# Mutational analysis of an antibody Fv modelled against a clostridial BRCT protein

A helical glutamate, held by arginines of the antibody's light chain, distinguished an otherwise lysine-rich site on the BRCT domain-containing protein of Clostridium sardiniense. All structures and binding effects described here were computed rather than measured.

Target sequence: MENNICKNIFDGKVIVFTGTMRESISKMREIAVNYGAKTPKAVSTRTNLVVVGKNPGKKLTKARELRIDVISEDEFWEKLSL

Starting Fv: VH: DVQLQESGPSLVKPSQTLSLTCSVTGDSGSFVVQSWIRKFPGNRLEYMGFVLFDGNTGYNPSLKSRISITRDTSKNQYYLDLNSVTTEDTATYYCANLAEGYWGQGTLVTVSA VL: DIVLTQSPATLSVTPGNSVSLSCRASQSVDDSLHWYQQKSHESPRLLIKYADERASGIPSRFSGSGSGTDFTLSINSVETEDFGMYFCQQREKPIRTFGGGTKLEIK

The predicted pose of the binder on its target:
């Protein structure tokens, strides 16, 4: 029986969520944290990944200016093998 | 509405395994993270661990050799086993969905000879 | 693990006055700090999410501030129903930790 912390799929990753998703942003942040991510609200030069839903607004623009990887909500779930 | 309800023994003897069940009813949408927390006499809270929707777990290192958290998605139930208990494990035990802020009512478990 | 230190341990206040409760983290948790209230014989109630966001249904007299290592919960014009325990919780790491609590009691 394993007593260790969950898989570290996102260990060391700084992930920002933006836009309207099927799951709430709070829930998405919770999942990401449990897989090792940090989930600040703002996009910065430390951000590794931006997950976008519908109508993502200024955070997507900032991500593109900073050349940060952008994925969809569906791609986020795919990374979790879901 | 979502409701969480803890159930199990209220009295456990030292060296035994404490086993609790969390039953979830109401809106049975995706519960992505289910947690167990306990409150000791004197109002100290301790996060015990979690289980994710995919079955992966994470445990407080202070408990890692004694704790197991599992789930049965067909029953919408979540389980806590804490092995080799001592009187220091006397606490009120809660199951919770912390992402959405839902907590059970808590169940007091006393460990005594 | 991230240690959260709450102060004061007990805070006595006359209803109508305002108070501030402190939570300090042993390392940065950015904005990943929640505040809970727990009254006698009740389960914890989420007050503030991510340092400064009031949870649904929480009165505007509750507010949170801070980031990094220093956080404050403010209660303006304390009401009699506000007495009880207050806990901070970090969510920066998968294994959350709680502060030791502040007891808010009537003066």
């Amino acid at each position: 029986m394993e007593n260790n912390i969950c898989k570290n799929i996102f260990d060391g990753k700084v992930i920002v969520f933006t836009g309207t998703m099927r799951e709430s942003i709070s829930k998405m942040r919770e999942i990401a944290v449990n897989y090792g991510a940090k989930t600040p609200k703002a996009v910065s030069t430390r951000t590794n990944l931006v997950v976008v839903g519908k109508n993502p607004g200024k955070k997507l623009t900032k991500a593109r200016e900073l050349r940060i990887d952008v994925i969809s909500e569906d791609e986020f779930w795919e990374k979790l093998s879901l | 509405d979502v409701q969480l309800q803890e159930s199990g023994p209220s009295l456990v003897k030292p060296s035994q395994t404490l086993s609790l069940t969390c039953s979830v009813t109401g809106d049975s949408g995706s519960f992505v993270v289910q947690s167990w927390i306990r409150k000791f006499p004197g109002n100290r809270l301790e996060y015990m661990g979690f289980v994710l929707f995919d079955g992966n777990t994470g445990y407080n290192p202070s408990l890692k050799s004694r704790i197991s958290i599992t789930r049965d998605t067909s029953k919408n139930q979540y389980y806590l086993d804490l092995n080799s208990v001592t009187t220091e494990d006397t606490a009120t035990y809660y199951c919770a969905n912390l992402a959405e802020g839902y907590w059970g009512q808590g169940t007091l478990v006393t460990v005594s000879a | 693990d991230i240690v959260l230190t709450q102060s004061p341990a007990t805070l006595s206040v006359t209803p109508g006055n305002s108070v501030s409760l402190s939570c300090r983290a042993s390392q940065s948790v950015d904005d990943s700090l929640h505040w809970y209230q727990q009254k006698s014989h009740e389960s914890p109630r989420l007050l503030i999410k991510y340092a400064d966001e009031r949870a649904s249904g929480i009165p505007s007299r509750f507010s949170g501030s801070g980031s990094g290592t220093d956080f404050t919960l403010s209660i303006n014009s304390v009401e009699t129903e506000d007495f009880g325990m207050y806990f901070c919780q970090q969510r920066e790491k998968p294994i959350r930790t709680f502060g030791g609590g502040t007891k808010l009691e009537i003066k």

Residues are numbered sequentially along each chain, not by an antibody convention. Binder residues are labelled heavy or light, and all others belong to the target.

The glutamate, E30, lay on a helix that also presented S26, K27, R29, I31, V33, N34 and Y35. In the starting model, the heavy chain covered part of this helix and the loop around C6, while the light chain reached from the helix to the loop carrying K38 and K41. Each design was made from, and compared with, the best one so far, termed the incumbent.

## Light P94L

As a result of light P94L, in CDR-L3, predicted affinity decreased. The proline had rested against target I5 and N34. The mutant could not be placed reliably on the target, so its contacts offered no explanation, although proline's compact ring and restricted backbone may have helped shape the loop. The starting design remained the incumbent.

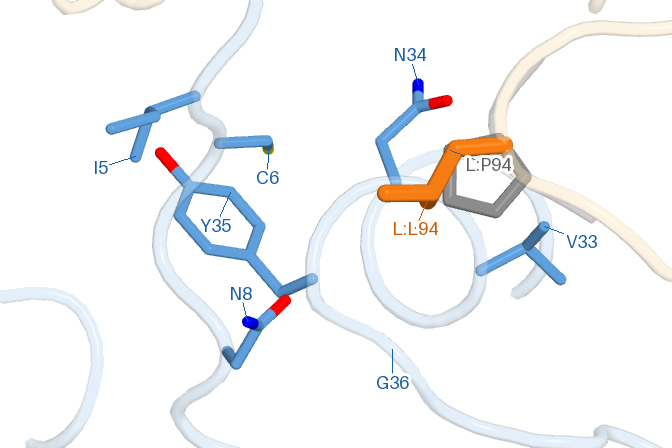
Light P94L is shown with the old side chain in gray, the new one in orange and target residues, including I5, V33 and N34, in blue. The close-ups each come from a single predicted structure, whose polar contacts are dashed; the text follows the consensus of the predictions, so the two can differ.

## Heavy N56I

Variant heavy N56I behaved in the model as a binder equivalent to the incumbent and was not retained. Isoleucine lay against target C6 and K7, as the CDR-H2 asparagine had, suggesting that the amide was dispensable. The neighbouring main-chain hydrogen bond between heavy T57 and target C6 disappeared without evident cost.

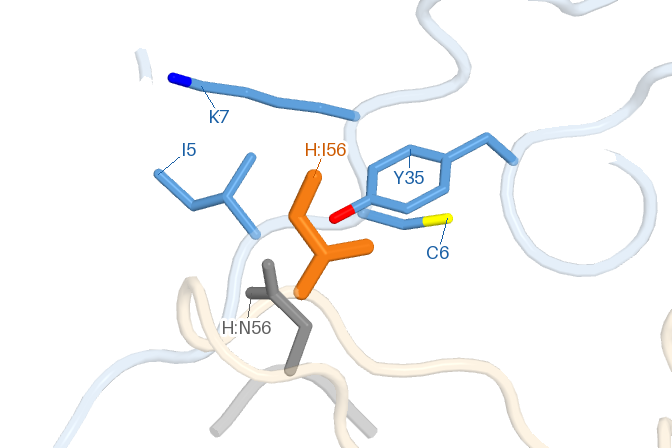
Heavy N56I is shown with target I5, C6, K7 and Y35.

## Heavy V32D + light E92Y

Heavy V32D + light E92Y was a large gain for predicted binding. In CDR-H1, heavy position 32 exchanged a nonpolar contact with target I31 for a salt bridge to K27. In CDR-L3, light position 92 gave up its salt bridge to target K38 but stayed against that lysine, whose long aliphatic stem can suit an aromatic ring. Nearby, light D30 gained contact with P40, and light D31 traded its salt bridge with K41 for a hydrogen bond to that residue's backbone.

This comparison alone could not apportion the gain. Both mutations were carried forward in the new incumbent.

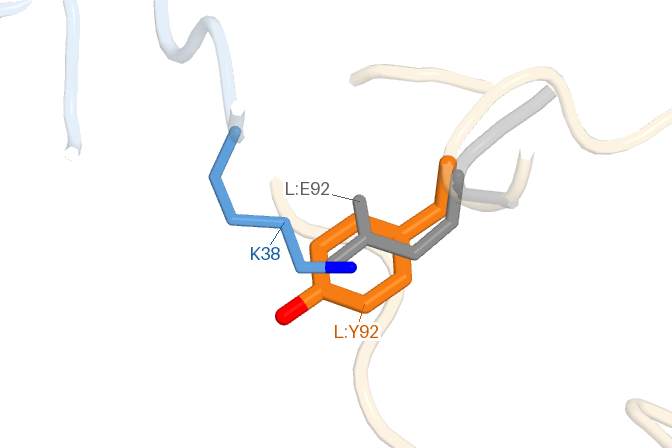
Light E92Y is shown beside target K38.

## Light K93T

As a result of light K93T, computed affinity increased, and this design became the incumbent. Both lysine and threonine only grazed target V33 and K38. However, the adjacent light Y92 gained a backbone hydrogen bond to K38, while light P94 lost contact with N34. The benefit was therefore probably indirect: a β-branched residue may have adjusted CDR-L3, or removing a positive charge may have eased the approach to a basic surface.

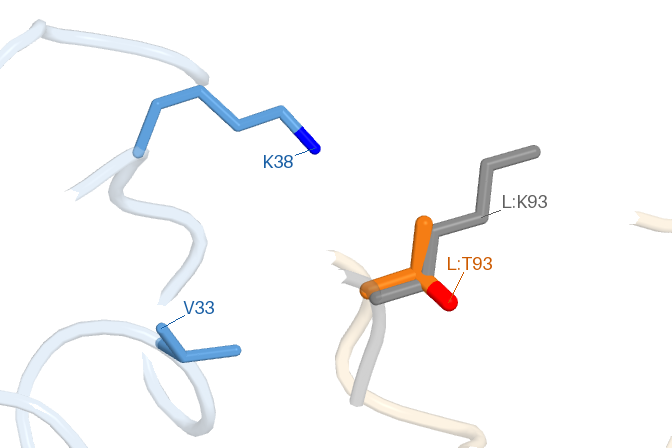
Light K93T is shown with target V33 and K38.

## Heavy E100D

Variant heavy E100D was predicted to bind about as well as the incumbent and was set aside. The CDR-H3 glutamate had formed a salt bridge with target K27 while lying near the like-charged E23. The shorter aspartate had neither interaction and merely brushed K27, so the lost attraction and relieved repulsion may have offset each other. Heavy S28 also gained a backbone hydrogen bond to K27.

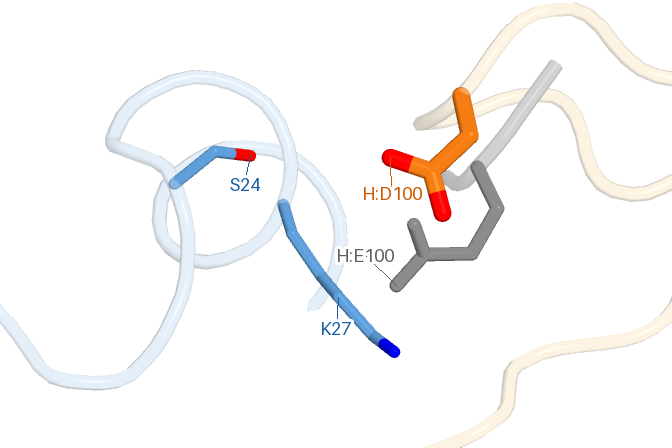
Heavy E100D is shown with target S24 and K27.

## Heavy E100D + light R91A

Heavy E100D + light R91A was binding-neutral in the prediction, and neither mutation was kept. Here heavy D100 preserved the salt bridge to target K27. In CDR-L3, alanine removed the bridge from light R91 to E30, leaving only marginal contact with E30 and V33. Heavy F50 and heavy L52 gained contact with C6, and light D31 returned to a salt bridge with K41. Either such adjustments compensated, or the arginine contributed little overall.

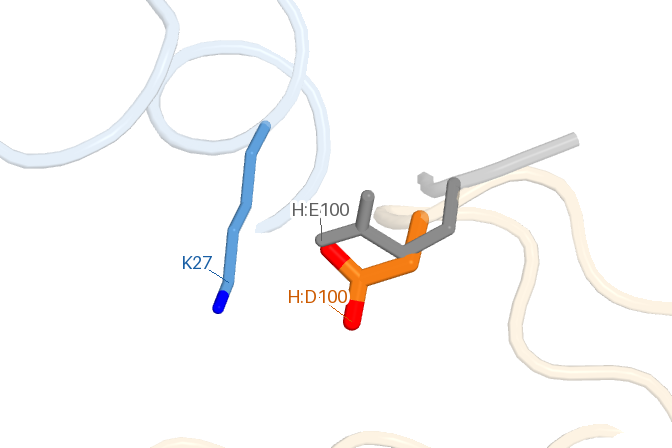
Heavy E100D is shown beside target K27.

## Light Y92E

As a result of light Y92E, predicted affinity fell sharply, and the tyrosine was retained. Restoring the original glutamate recovered the salt bridge to target K38 but forfeited the backbone hydrogen bond to it. Losses spread across the light chain, as light D30 parted from P40, light Y50 from S26 and light P94 from V33.

This reversion isolated light position 92 and pointed to tyrosine as a major source of the earlier gain. The ring plausibly helped seat the surrounding loops, whereas an exposed salt bridge must compete with water and often yields little.

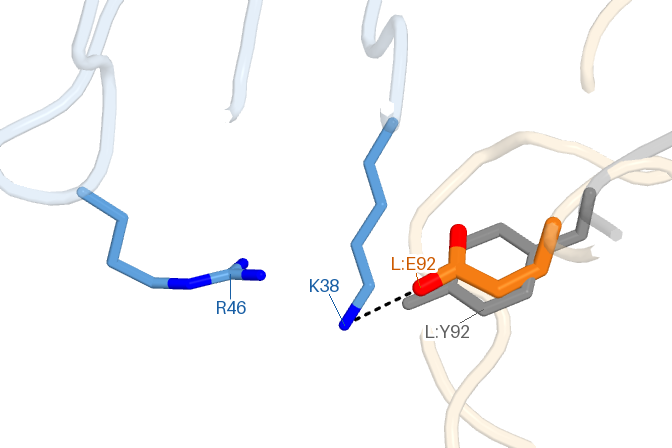
Light Y92E is shown with target K38 and R46.

## Light D31P + light P94L

Variant light D31P + light P94L behaved as a severely compromised binder in the calculation and was discarded. In CDR-L1, light D31 had formed a salt bridge with target R29 and a hydrogen bond to the K41 backbone, neither of which a proline side chain can supply. Light P94 had lain against I5 and V33. No dependable binding geometry emerged for the mutant, and because light P94L had been unfavorable alone, the cost of light D31P remained uncertain.

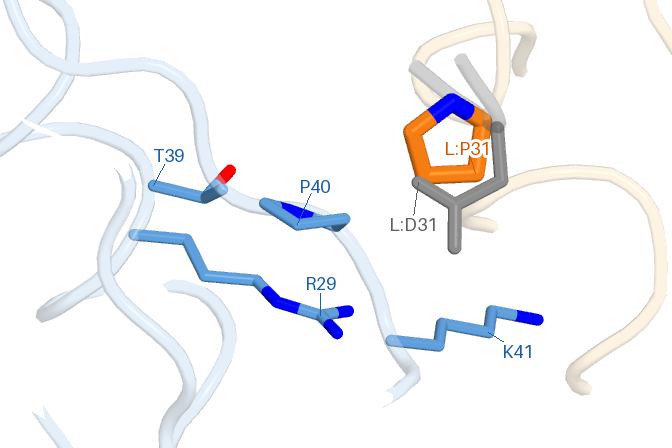
Light D31P is shown with target R29, T39, P40 and K41.

## Heavy N56S

Heavy N56S was neutral for modelled binding and was not adopted. The smaller serine still reached target K7 but no longer C6. Together with the isoleucine result, this suggested that the position had little preference between modestly sized polar and nonpolar side chains.

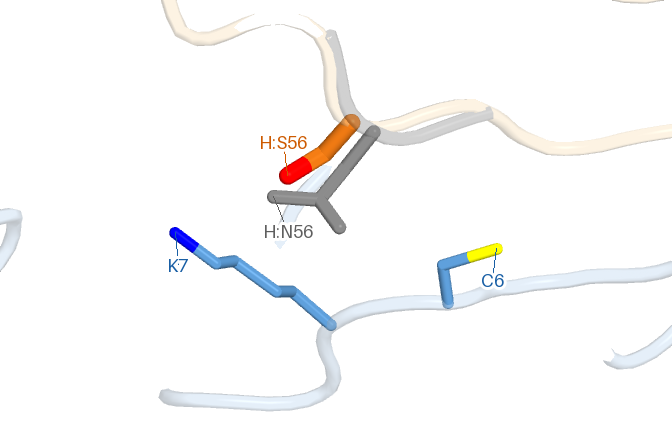
Heavy N56S is shown with target C6 and K7.

## Heavy A99R + light Y92D

As a result of heavy A99R + light Y92D, computed affinity dropped steeply, and the incumbent stood. The CDR-H3 alanine had fitted against target K27 and E30, whereas arginine lost that fit and brought a positive charge close to K27. Light D92 kept the backbone hydrogen bond to K38 and added a salt bridge. Elsewhere, light D30 lost its bridge to R46, and heavy P61 its contact with N4.

Charge repulsion and removal of the aromatic ring were both plausible causes, but they were not separated. As with glutamate, an acid at light position 92 paired with K38 in a design that fared poorly.

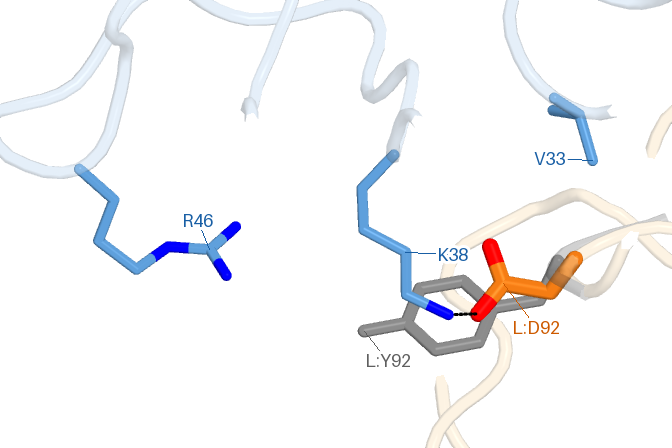
Light Y92D is shown with target V33, K38 and R46.

## Light R91A

Variant light R91A behaved as the incumbent's equal in predicted binding and was not carried forward. The salt bridge to target E30 vanished, and alanine only skimmed V33. Heavy F53 gained contact with L80 and light P94 with N34, while heavy F50 left I5. The arginine thus appeared dispensable, perhaps because light R96 also paired with E30.

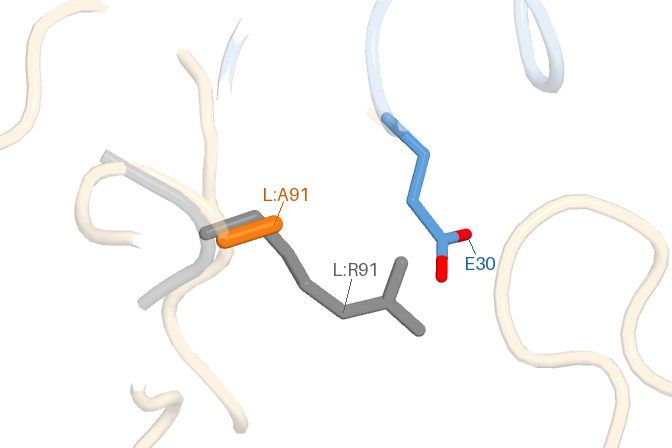
Light R91A is shown beside target E30.

## Heavy A99S

Heavy A99S was computed to be binding-neutral, so alanine stayed. Serine sat against target K27 and E30 just as alanine had. A small, uncharged residue seemed sufficient here, and the added hydroxyl brought no apparent benefit.

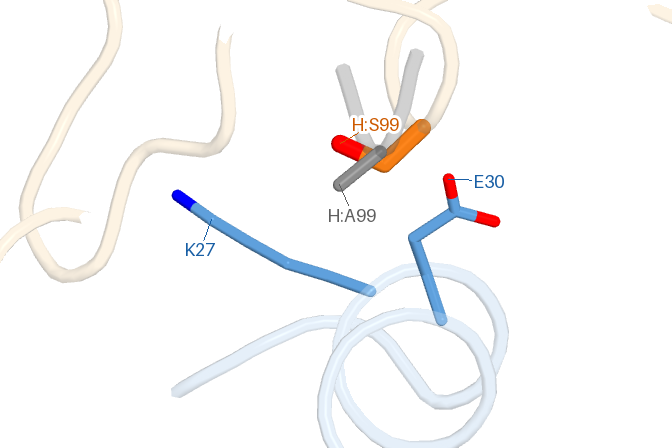
Heavy A99S is shown with target K27 and E30.

## Heavy D32I + heavy E100D

With heavy D32I + heavy E100D, predicted affinity held, and the incumbent was unchanged. Heavy D32 no longer had a persistent target contact in the incumbent, whereas isoleucine reached a hydrophobic patch formed by I31, W77 and L82. Heavy D100 kept both the bridge to K27 and the proximity to E23.

The Fv shifted on the target, however. Although heavy V33 gained contact with N34, heavy F31 lost W77, heavy F50 lost I5, and heavy D54 lost its hydrogen bond to Y35. The new interactions apparently replaced existing ones of similar worth.

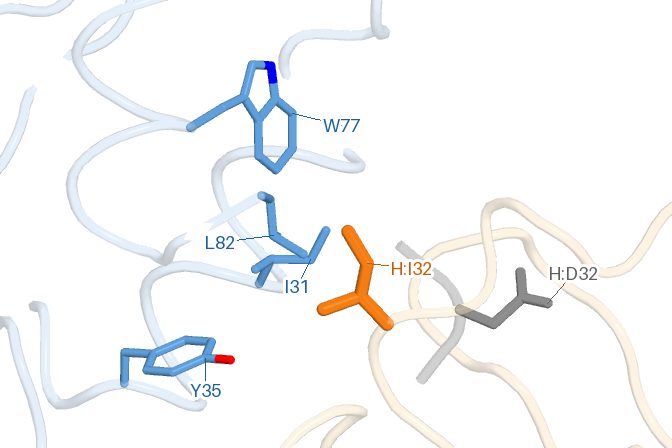
Heavy D32I is shown with target I31, Y35, W77 and L82.

## Heavy V33T

Variant heavy V33T matched the incumbent in modelled binding and was not kept. The CDR-H1 valine had made only glancing contact with target I31 and N34, while the similarly shaped threonine formed a hydrogen bond to N34. That bond may only have repaid the cost of stripping water from the hydroxyl.

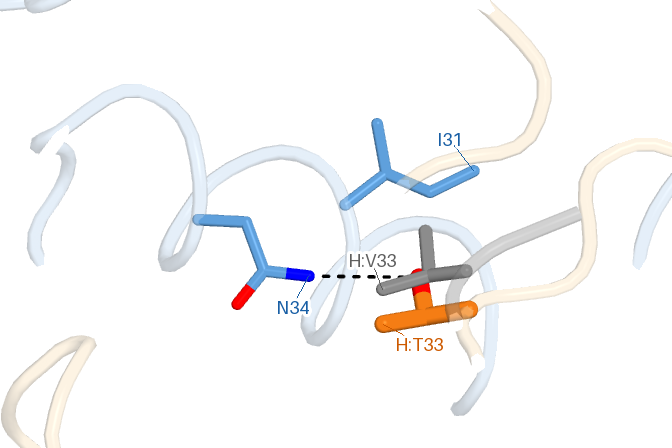
Heavy V33T is shown with target I31 and N34.

## Light K49H

Light K49H, in the framework beside CDR-L2, was neutral for predicted binding and was left behind. Lysine had donated a hydrogen bond to target S26, which histidine scarcely reached. New backbone hydrogen bonds, from heavy A99 to S26 and from heavy S28 to K27, may have made up the difference.

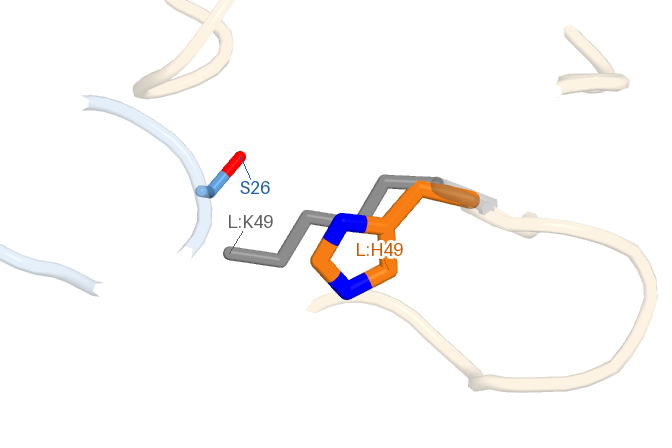
Light K49H is shown beside target S26.

## Heavy F50Y + heavy G58Q

As a result of heavy F50Y + heavy G58Q, both in CDR-H2, expected affinity decreased, and the pair was rejected. Tyrosine kept the phenylalanine's contact with target N34 but not with I5. Glutamine lightly touched C6, where glycine had been at the fringe of N4 and I5. The main-chain hydrogen bond between heavy Y59 and N4 was lost, as were the contacts of heavy P61 with N4 and light P94 with I5. Added bulk or polarity probably disturbed the fit against the target's N-terminal loop, though either mutation could have been responsible.

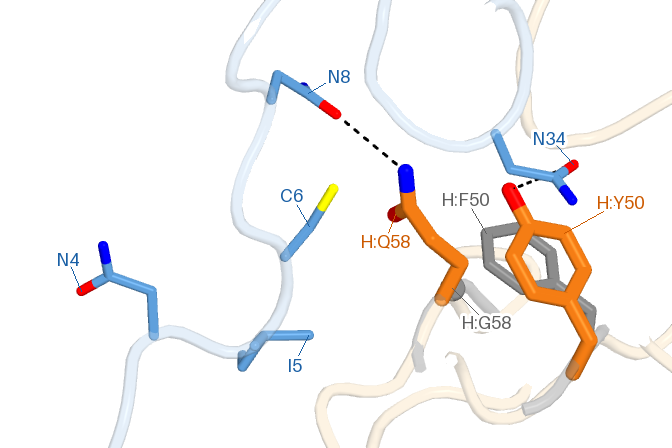
Heavy F50Y + heavy G58Q is shown with target N4, I5, C6, N8 and N34.

## Light K49S

Variant light K49S was predicted to bind comparably to the incumbent, which stayed in place. Serine lost the hydrogen bond to target S26 and found no lasting partner. Heavy A99 and heavy E100 gained hydrogen bonds to S26 and S24, respectively, while the heavy chain lost some contact with N4 and I5. As with histidine, the lysine's bond appeared replaceable.

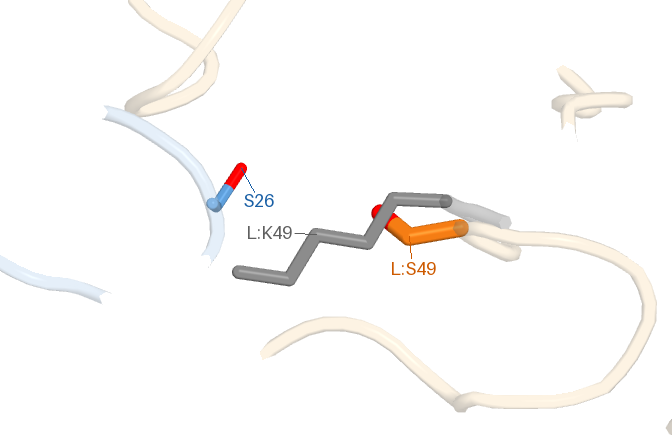
Light K49S is shown beside target S26.

## Heavy V32D + light E92Y + light K93T

The best design overall carried heavy V32D + light E92Y + light K93T. Its predicted binding was far better than that of the starting Fv, and its interface was modelled with confidence.

Final Fv: VH: DVQLQESGPSLVKPSQTLSLTCSVTGDSGSFDVQSWIRKFPGNRLEYMGFVLFDGNTGYNPSLKSRISITRDTSKNQYYLDLNSVTTEDTATYYCANLAEGYWGQGTLVTVSA VL: DIVLTQSPATLSVTPGNSVSLSCRASQSVDDSLHWYQQKSHESPRLLIKYADERASGIPSRFSGSGSGTDFTLSINSVETEDFGMYFCQQRYTPIRTFGGGTKLEIK

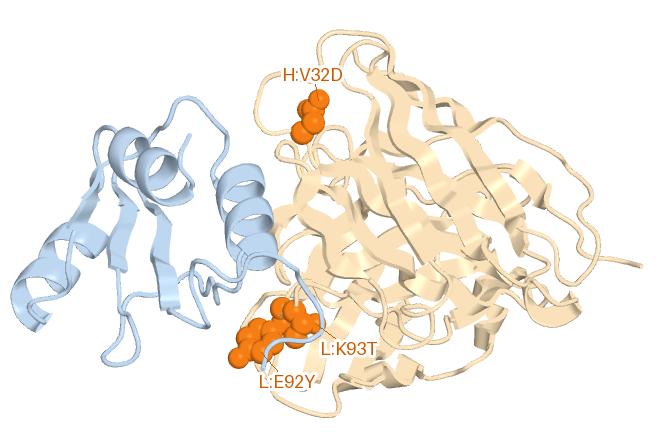
The whole final complex is shown with the target in pale blue, the binder in pale orange and the side chains that differ from the start as orange spheres.

The predictions expressed their clearest preferences in CDR-L3. They favored tyrosine at light 92 against target K38, threonine over lysine at light 93, and proline over leucine at light 94, beside I5 and V33. Around these positions, light D30, D31, D52 and E53 offered acidic side chains to target R46, R29 and K41, while light R96 engaged E30 and N34. Heavy F31, F50, L52 and F53 supplied nonpolar surface for target I5, I31, Y35, W77 and L82, and the CDR-H2 main chain paired with N4 and C6. These surrounding residues were never mutated alone, so their importance was inferred from the model.

There was latitude at heavy 32, 33, 56 and 100 and at light 49 and 91, where contacts came and went with little predicted effect. Heavy 99 accepted either alanine or serine. The predictions argued against trading light Y92 for an acid, even one that bridged to K38, and against leucine at light 94. On the weaker evidence of paired mutations, they also disfavored arginine at heavy 99, proline at light 31, and larger, more polar residues at heavy 50 and 58. Overall, they favored a binder that met the target's basic residues with acidic CDR-L1 and CDR-L2 loops, kept CDR-H2 close to the N-terminal loop, and presented an aromatic ring to K38.